# Substitutions in a minibinder against the ribonuclease P protein component

Target, the ribonuclease P protein component (possibly a single domain of it): MSWVKGTSLWIRHGRERQGTVIVVRRKLGNAVNRNRLKRRLRSLCLKNKKDIPKSLVIFCQLTATQTAFSELEQELKALLSKLAL

Starting minibinder, 94 residues: NEEPLTPAEREDVRFDINFIQDAIEDARDPGDDLQETMENVDAMLVDMAEQIGEEAARRLRRILRFARRRPRIARRIFLRLLRRILRLLRRRLQ

Predicted starting complex, target first:
């Protein structure tokens, strides 16, 4: 698997057109905080849907729950640009 | 004999093992969104087919999609499915 790595997010293509998988490990926080992060990232994917490939995996690093929404968006956009290459 | 894994493939299997272990803990936690966890595992099974076999992955995905339609028994089926996936991945790693 070829991950494109940022500070808070790692992303890669999925292997078929399966949509977007958002992985938030248990060690990133309690269920409330993990679900909040997942919802924030799904919102960013919807907002930026033209840049989202048909199959995307987003793997969240420990810092992701502490990262501001706008910083997550900036990072996601940068990573998506690199992934498209 | 089984074809040896490259170092990169071993890292992929370890990643998948960790992902499945986390999914098991999420499935046991009533505070987590079971449906979203099932959706993520369904998607990742496509990626895991390379390691656990295409037919095995397809059969497991079918079972998972059935469980997603049956909320009352979904957790029980899902946990059994996750443990099976974990065994397949661990066998591949040896």

The target site combined hydrophobic residues (Trp3, Trp10, Val21, Val23, Phe59) with many basic ones (Arg12, Arg15, Arg25, Arg26, Lys27, Arg34, Lys38). The binder met it mainly with its first two helices.

All structures and binding effects here were computed rather than measured, and they may be mistaken. Each round was compared with the parent sequence, meaning the best design up to that point.

## Round 1: p.Asn40Leu

Binder Asn40, in helix 2, rested against target Val21 and hydrogen-bonded to the backbone of Ile22. Leucine was predicted to be detrimental to binding and was dropped. The variant could not be placed reliably on the target, possibly because a leucine side chain cannot make that hydrogen bond.

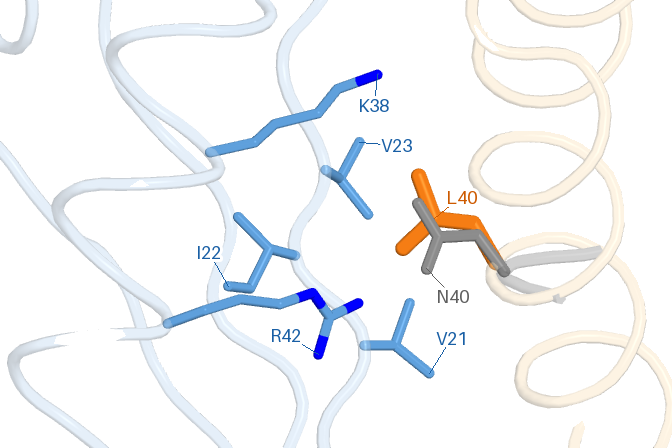
p.Asn40Leu overlaid on the parent's pose near target Val21, Ile22 and Val23, with the old side chain gray, the new one orange and target residues blue. In every panel, a dashed line is a polar contact in that particular model; the description keeps to bonds found in a majority of the models.

## Round 2: p.Asp26Gln and p.Asn40Tyr

Binder Asp26, in helix 1, formed a salt bridge with target Arg34, while Asn40 held the target's Ile22 backbone. The pair was a predicted setback and was discarded. No trustworthy pose emerged, and either the lost charge or the bulky tyrosine could have been responsible.

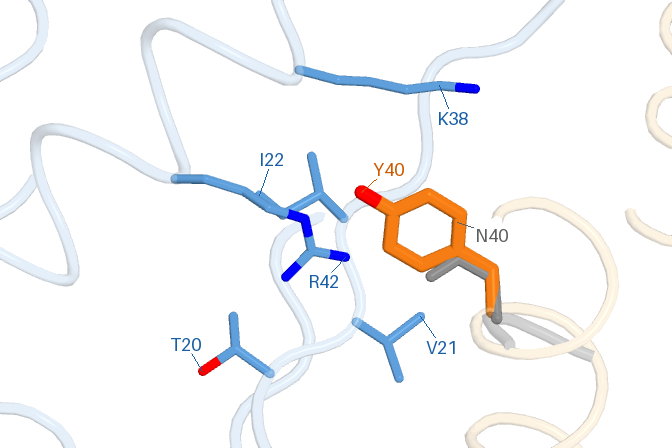
p.Asn40Tyr overlaid on the parent's pose, with target Val21, Ile22 and Lys38.

## Round 3: p.Asp29Tyr

In helix 1, binder Asp29 lay against target Arg26 in a salt bridge. With tyrosine, predicted affinity stayed level, so the parent sequence was retained. Tyr29 only grazed Arg26, and binder Arg61 lost its bridge to target Glu16. A new backbone hydrogen bond between binder Asp26 and target Arg26 may have compensated.

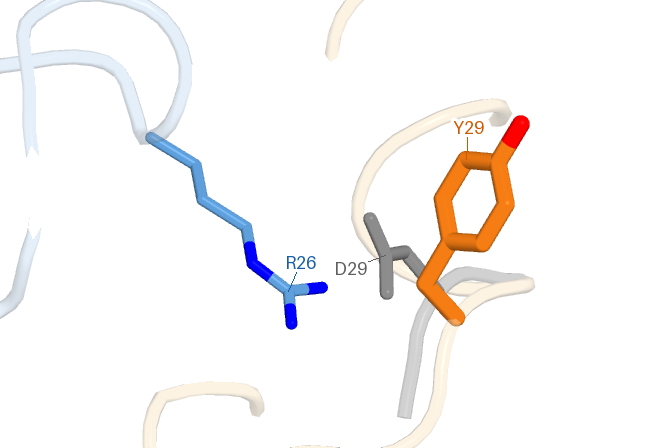
p.Asp29Tyr beside target Arg26, with the parent overlaid on the new pose.

## Round 4: p.Asp29Gly and p.Asp47Leu

Binder Asp29 paired with target Arg26, while Asp47, in helix 2, bridged to target Arg12 and leaned on Arg15. The variant was expected to associate less readily and was not kept. Its pose was uncertain. Since position 29 had tolerated losing its charge, Asp47 is a reasonable suspect, although glycine could also have loosened helix 1.

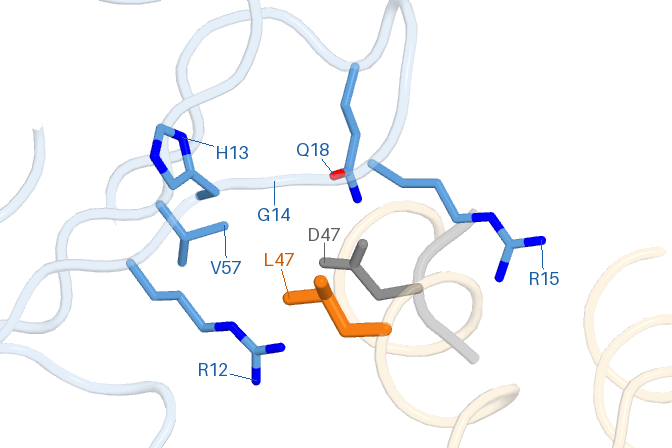
p.Asp47Leu with target Arg12, Arg15 and their neighbors.

## Round 5: p.Glu50Gln

Binder Glu50, in helix 2, made a salt bridge with target Arg15. Glutamine made no real difference to computed complex formation and was not adopted. It kept only a faint contact with Arg15, and the bridge from binder Arg61 to target Glu16 disappeared, suggesting that neither pairing was essential.

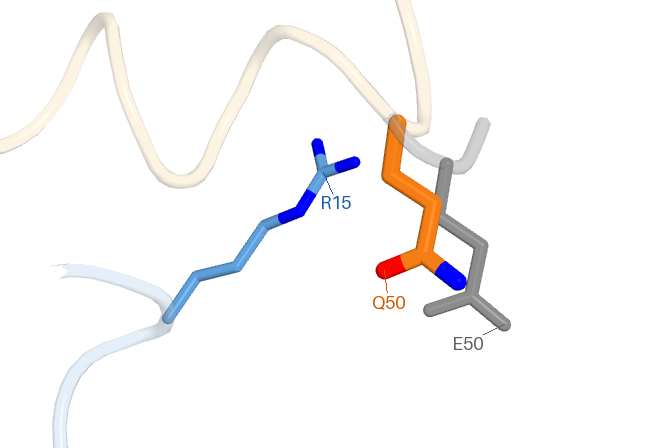
p.Glu50Gln beside target Arg15.

## Round 6: p.Glu50Ala

The same partner of target Arg15 was shortened to alanine. This was modelled as neutral for binding, and the parent sequence stood. Ala50 hardly reached Arg15, so length seemed as dispensable here as charge.

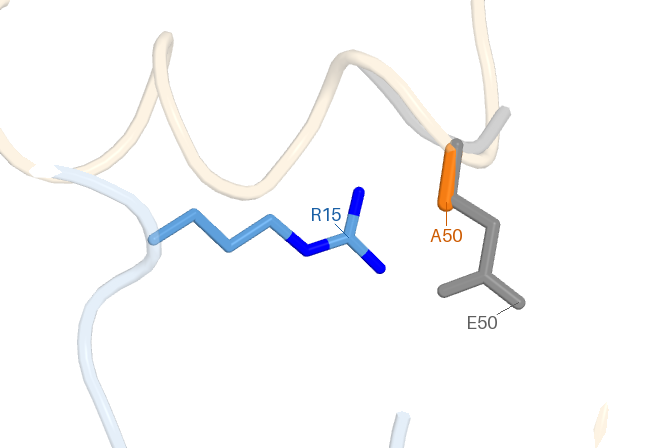
p.Glu50Ala near target Arg15, with the parent overlaid on the new pose.

## Round 7: p.Glu36Lys

In helix 2, binder Glu36 sat against target Lys38 and formed a salt bridge with Arg42. The charge reversal was a predicted step backward and was rejected. No dependable pose was found, plausibly because those basic residues repelled the lysine.

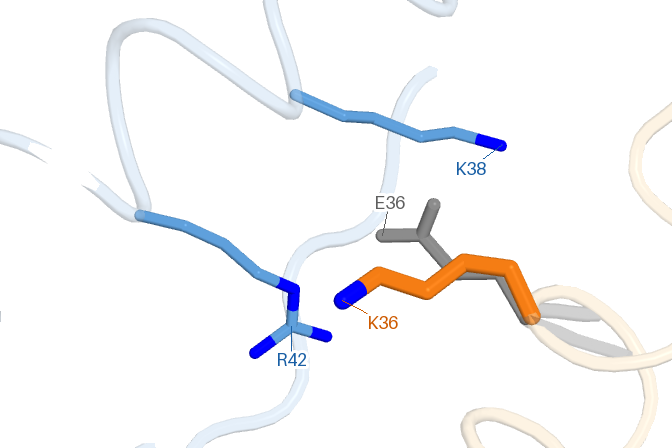
p.Glu36Lys overlaid on the parent's pose, with target Lys38 and Arg42.

## Round 8: p.Phe15Ala

Binder Phe15, in helix 1, nestled against target Trp3 and Phe59. Predicted affinity fell with alanine, so phenylalanine stayed. The binding geometry was unresolved, but a methyl group probably could not cover the aromatic patch as the ring had.

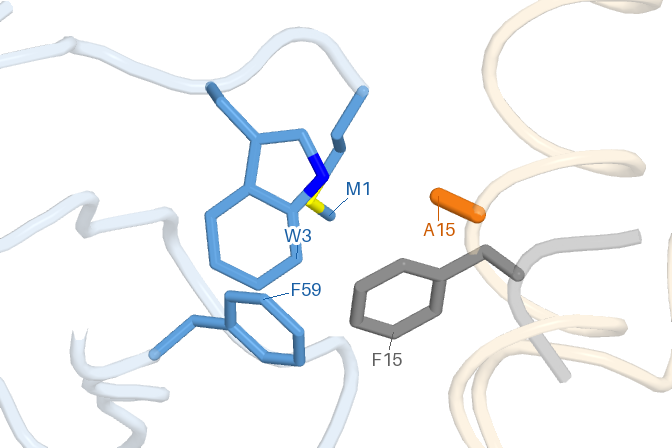
p.Phe15Ala with target Met1, Trp3 and Phe59.

## Round 9: p.Pro30Ala

Binder Pro30, in helix 1, had no consistent contact with the target. The alanine variant was predicted to associate far more readily and became the parent sequence. Ala30 merely brushed target Arg26, so the benefit probably came from the backbone. Proline lacks the amide hydrogen used in helical hydrogen bonding, whereas alanine favors a helix.

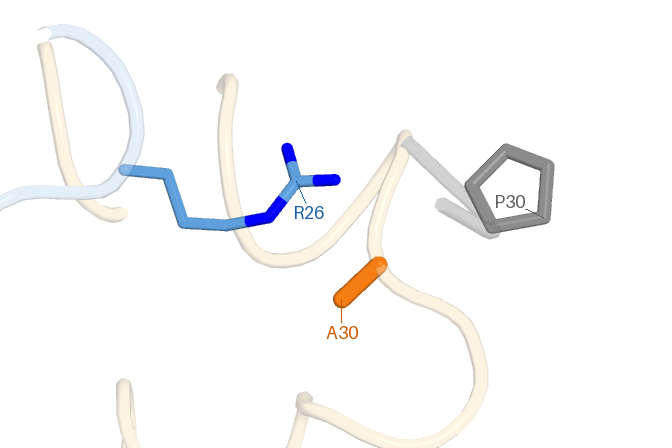
p.Pro30Ala near target Arg26, with the earlier binder overlaid on the new pose.

## Round 10: p.Gln51Phe

Binder Gln51, in helix 2, made glancing contact with target Met1. Phenylalanine brought a computed loss in complex formation and was dropped. The ring found no lasting partner, and binder Asp12 lost contact with Met1. The substitution may have added hydrophobic surface with nothing to bury it against.

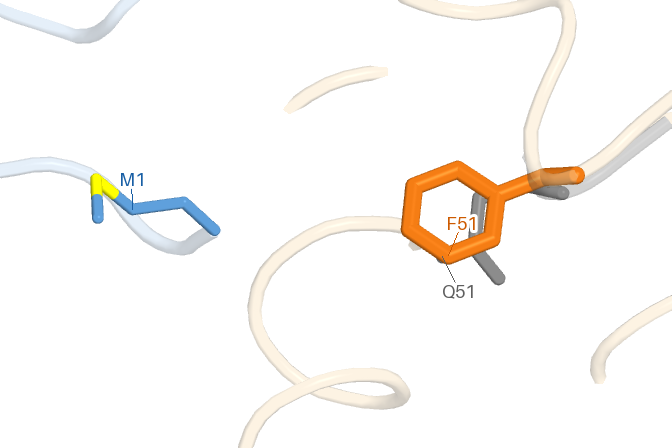
p.Gln51Phe near target Met1.

## Round 11: p.Ala56Glu

Binder Ala56, in helix 3, did not steadily engage the target. Glutamate was predicted to be neutral for binding and was not carried forward. It likewise made no regular contact, consistent with a position outside the interface.

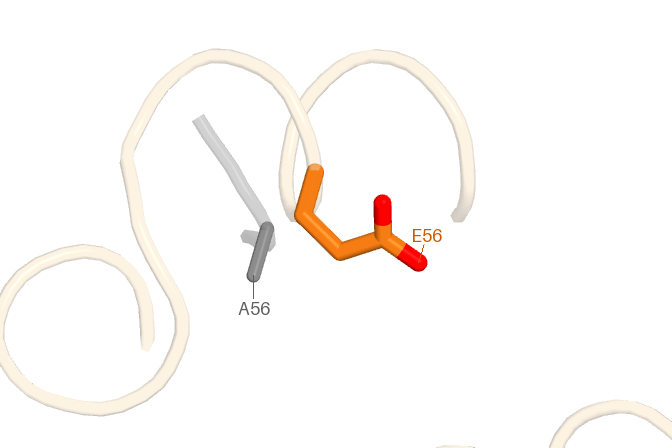
p.Ala56Glu, with no target residue close enough to show.

## Round 12: p.Glu54Trp

In the current parent sequence, Glu54 of helix 3 formed a salt bridge with target Arg15. Tryptophan was a large predicted setback and was rejected. The complex could not be modelled with confidence. Beyond removing a negative charge, the bulky ring may have been hard to accommodate.

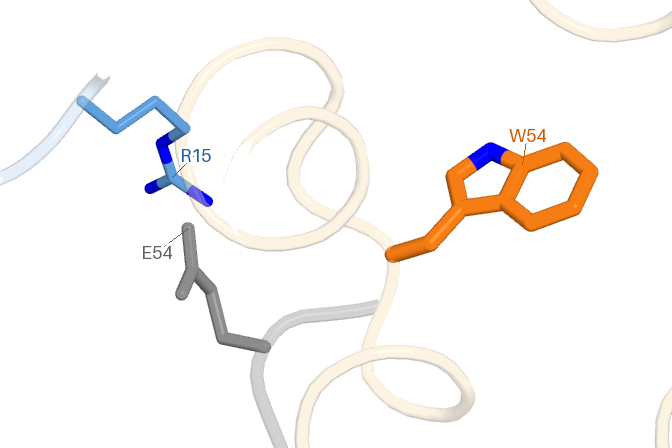
p.Glu54Trp overlaid on the parent's pose, beside target Arg15.

## Round 13: p.Ala30Gly

Binder Ala30 lightly touched target Arg26. Computed affinity fell with glycine, so alanine remained. Gly30 had no stable contact, and binder Asp12 parted from target Met1, although binder Asp29 gained a bridge to target Arg26. Glycine and proline are both poor helix formers, so helix stability could explain both results here.

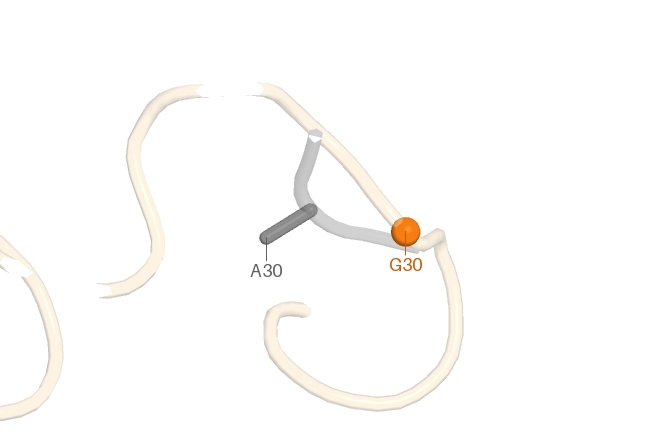
p.Ala30Gly, with the parent overlaid on the new pose and no target residue near enough to show.

## Round 14: p.Asp16Ala and p.Met38Ile

Binder Asp16, in helix 1, skimmed target Met1, while binder Met38, in helix 2, had no persistent target contact. The double variant was expected to associate much more readily and became the parent sequence.

Neither new side chain held on to the target, but contacts changed elsewhere. Binder Asp42 gained a salt bridge and a backbone hydrogen bond with target Arg15, and binder Asp47 traded its hydrogen bond to the Arg15 backbone for one to target Trp3. Binder Asp33 and Glu54 lost their bridges to target Arg34 and Arg15, respectively. The helices may have settled differently, but neither substitution can be credited alone.

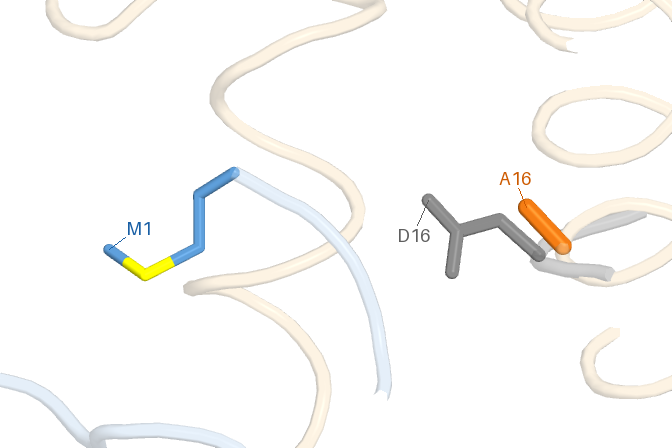
p.Asp16Ala near target Met1.

## Round 15: p.Asn40Ile

By now, binder Asn40 lay against target Val23 and hydrogen-bonded to the Val24 backbone. Isoleucine caused a large loss in predicted complex formation and was discarded. It still contacted Val23 but lacked the hydrogen bond. Binder Asp26 also lost its bond to the target's Arg26 backbone, and binder Glu36 its bridge to target Arg34. Together with the earlier variants, this suggested that the small amide anchored the helix in a way hydrophobic contact could not.

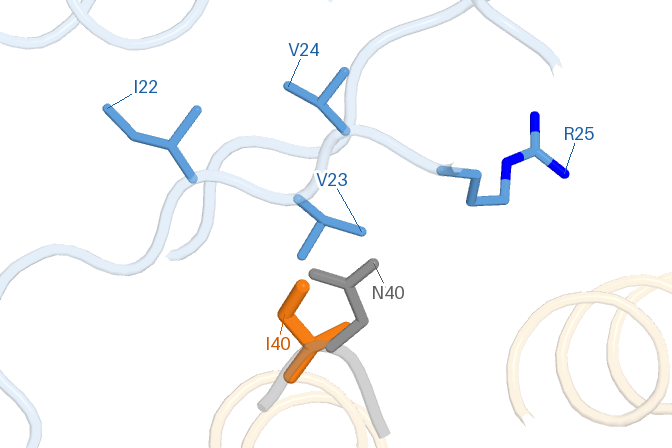
p.Asn40Ile with target Ile22, Val23, Val24 and Arg25.

## Round 16: p.Asn18Trp

Binder Asn18, in helix 1, only just reached target Arg25. Predicted affinity fell sharply with tryptophan, which was not kept. The ring pressed against target Arg25 and Phe59, and the binder shifted. Binder Glu25 and Asp26 gained bridges to target Lys27, and binder Glu36 settled against target Arg34. However, binder Asp42 lost its bonds to target Arg15, and binder Ala43 left target Val21. Making room for the ring apparently cost more than the new contacts repaid.

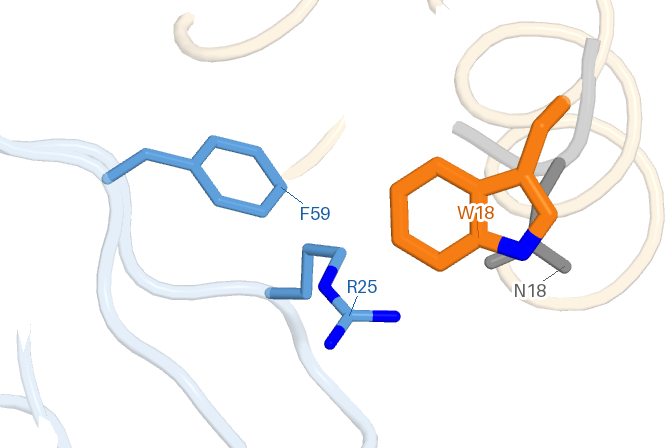
p.Asn18Trp with target Arg25 and Phe59.

## Round 17: p.Val46Ser

Binder Val46, in helix 2, rested on target Arg15. Serine was modelled as neutral for binding, leaving the parent sequence unchanged. It made only marginal contact with target Arg12 and Arg15, and binder Asp47 no longer lay against target Trp3. Valine's packing therefore seemed to contribute little.

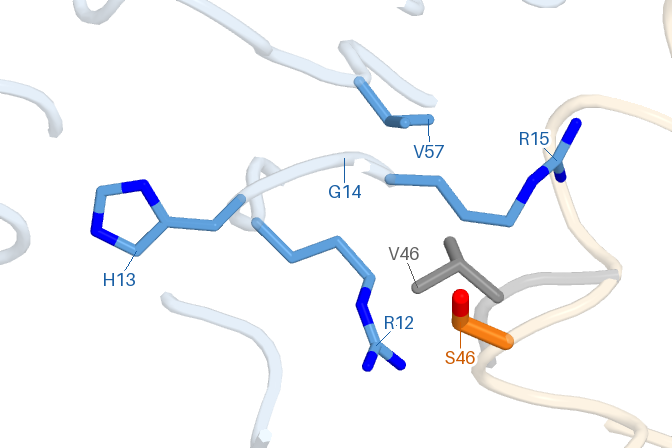
p.Val46Ser with target Arg12, Gly14 and Arg15.

## Round 18: p.Ala56Glu

Binder Ala56, still without a steady target contact, was substituted again, now alongside Ala16 and Ile38. This time glutamate was a predicted improvement and was kept. It gained no stable partner, so the contacts do not explain the result. Long-range attraction to the basic target is possible, but given round 11, any such benefit depended on the surrounding sequence.

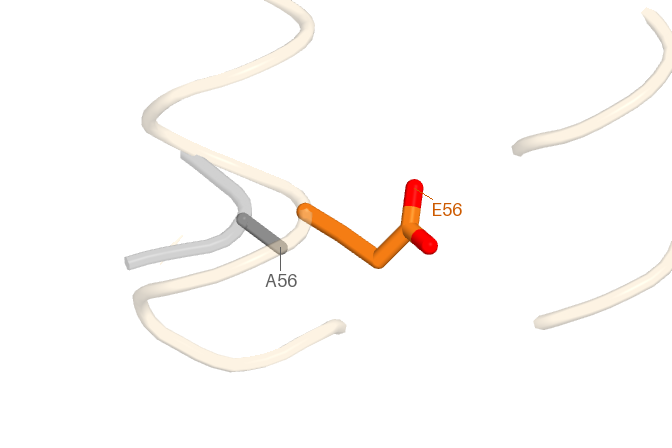
p.Ala56Glu, with no target residue within drawing range.

## The final design

The best design carried p.Asp16Ala, p.Pro30Ala, p.Met38Ile and p.Ala56Glu. Its predicted binding was far better than that of the start, and its interface was modelled with confidence.

Final sequence: NEEPLTPAEREDVRFAINFIQDAIEDARDAGDDLQETIENVDAMLVDMAEQIGEEEARRLRRILRFARRRPRIARRIFLRLLRRILRLLRRRLQ

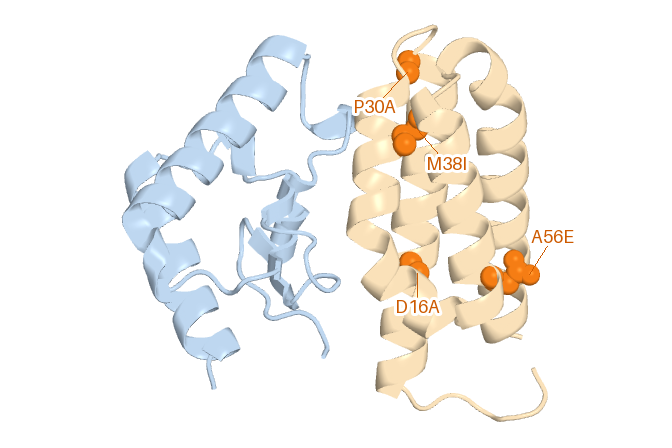
The whole final complex, with the target pale blue, the binder pale orange and side chains that differ from the start as orange spheres.

## What this target wants from a binder

The predictions favored an aromatic ring at binder position 15, against target Trp3, Trp10 and Phe59, and asparagine at 40, bonded to the target backbone. Binder Phe19, Ala43 and Met44 completed the hydrophobic contact, though they were never varied.

Around this core, the models favored acidic side chains, notably binder Glu36, which ended up bridging to target Arg34 and Lys38. Binder Asp22 paired with target Arg25 and Lys27, Asp26 with the target's Arg26 backbone, Asp42 with target Arg15, and Asp47 with target Arg12 and Trp3, although none of these aspartates was tested alone. Binder positions 29, 46 and 50 tolerated the single substitutions tried.

The predicted gains all came from binder positions with little or no target contact: helix-friendly Ala30, the Ala16 and Ile38 pair, and Glu56 in that background. The predictions argued against proline or glycine at 30, hydrophobic replacements at 40, a positive charge at 36, removing the ring at 15, and bulky aromatics at 18, 51 or 54.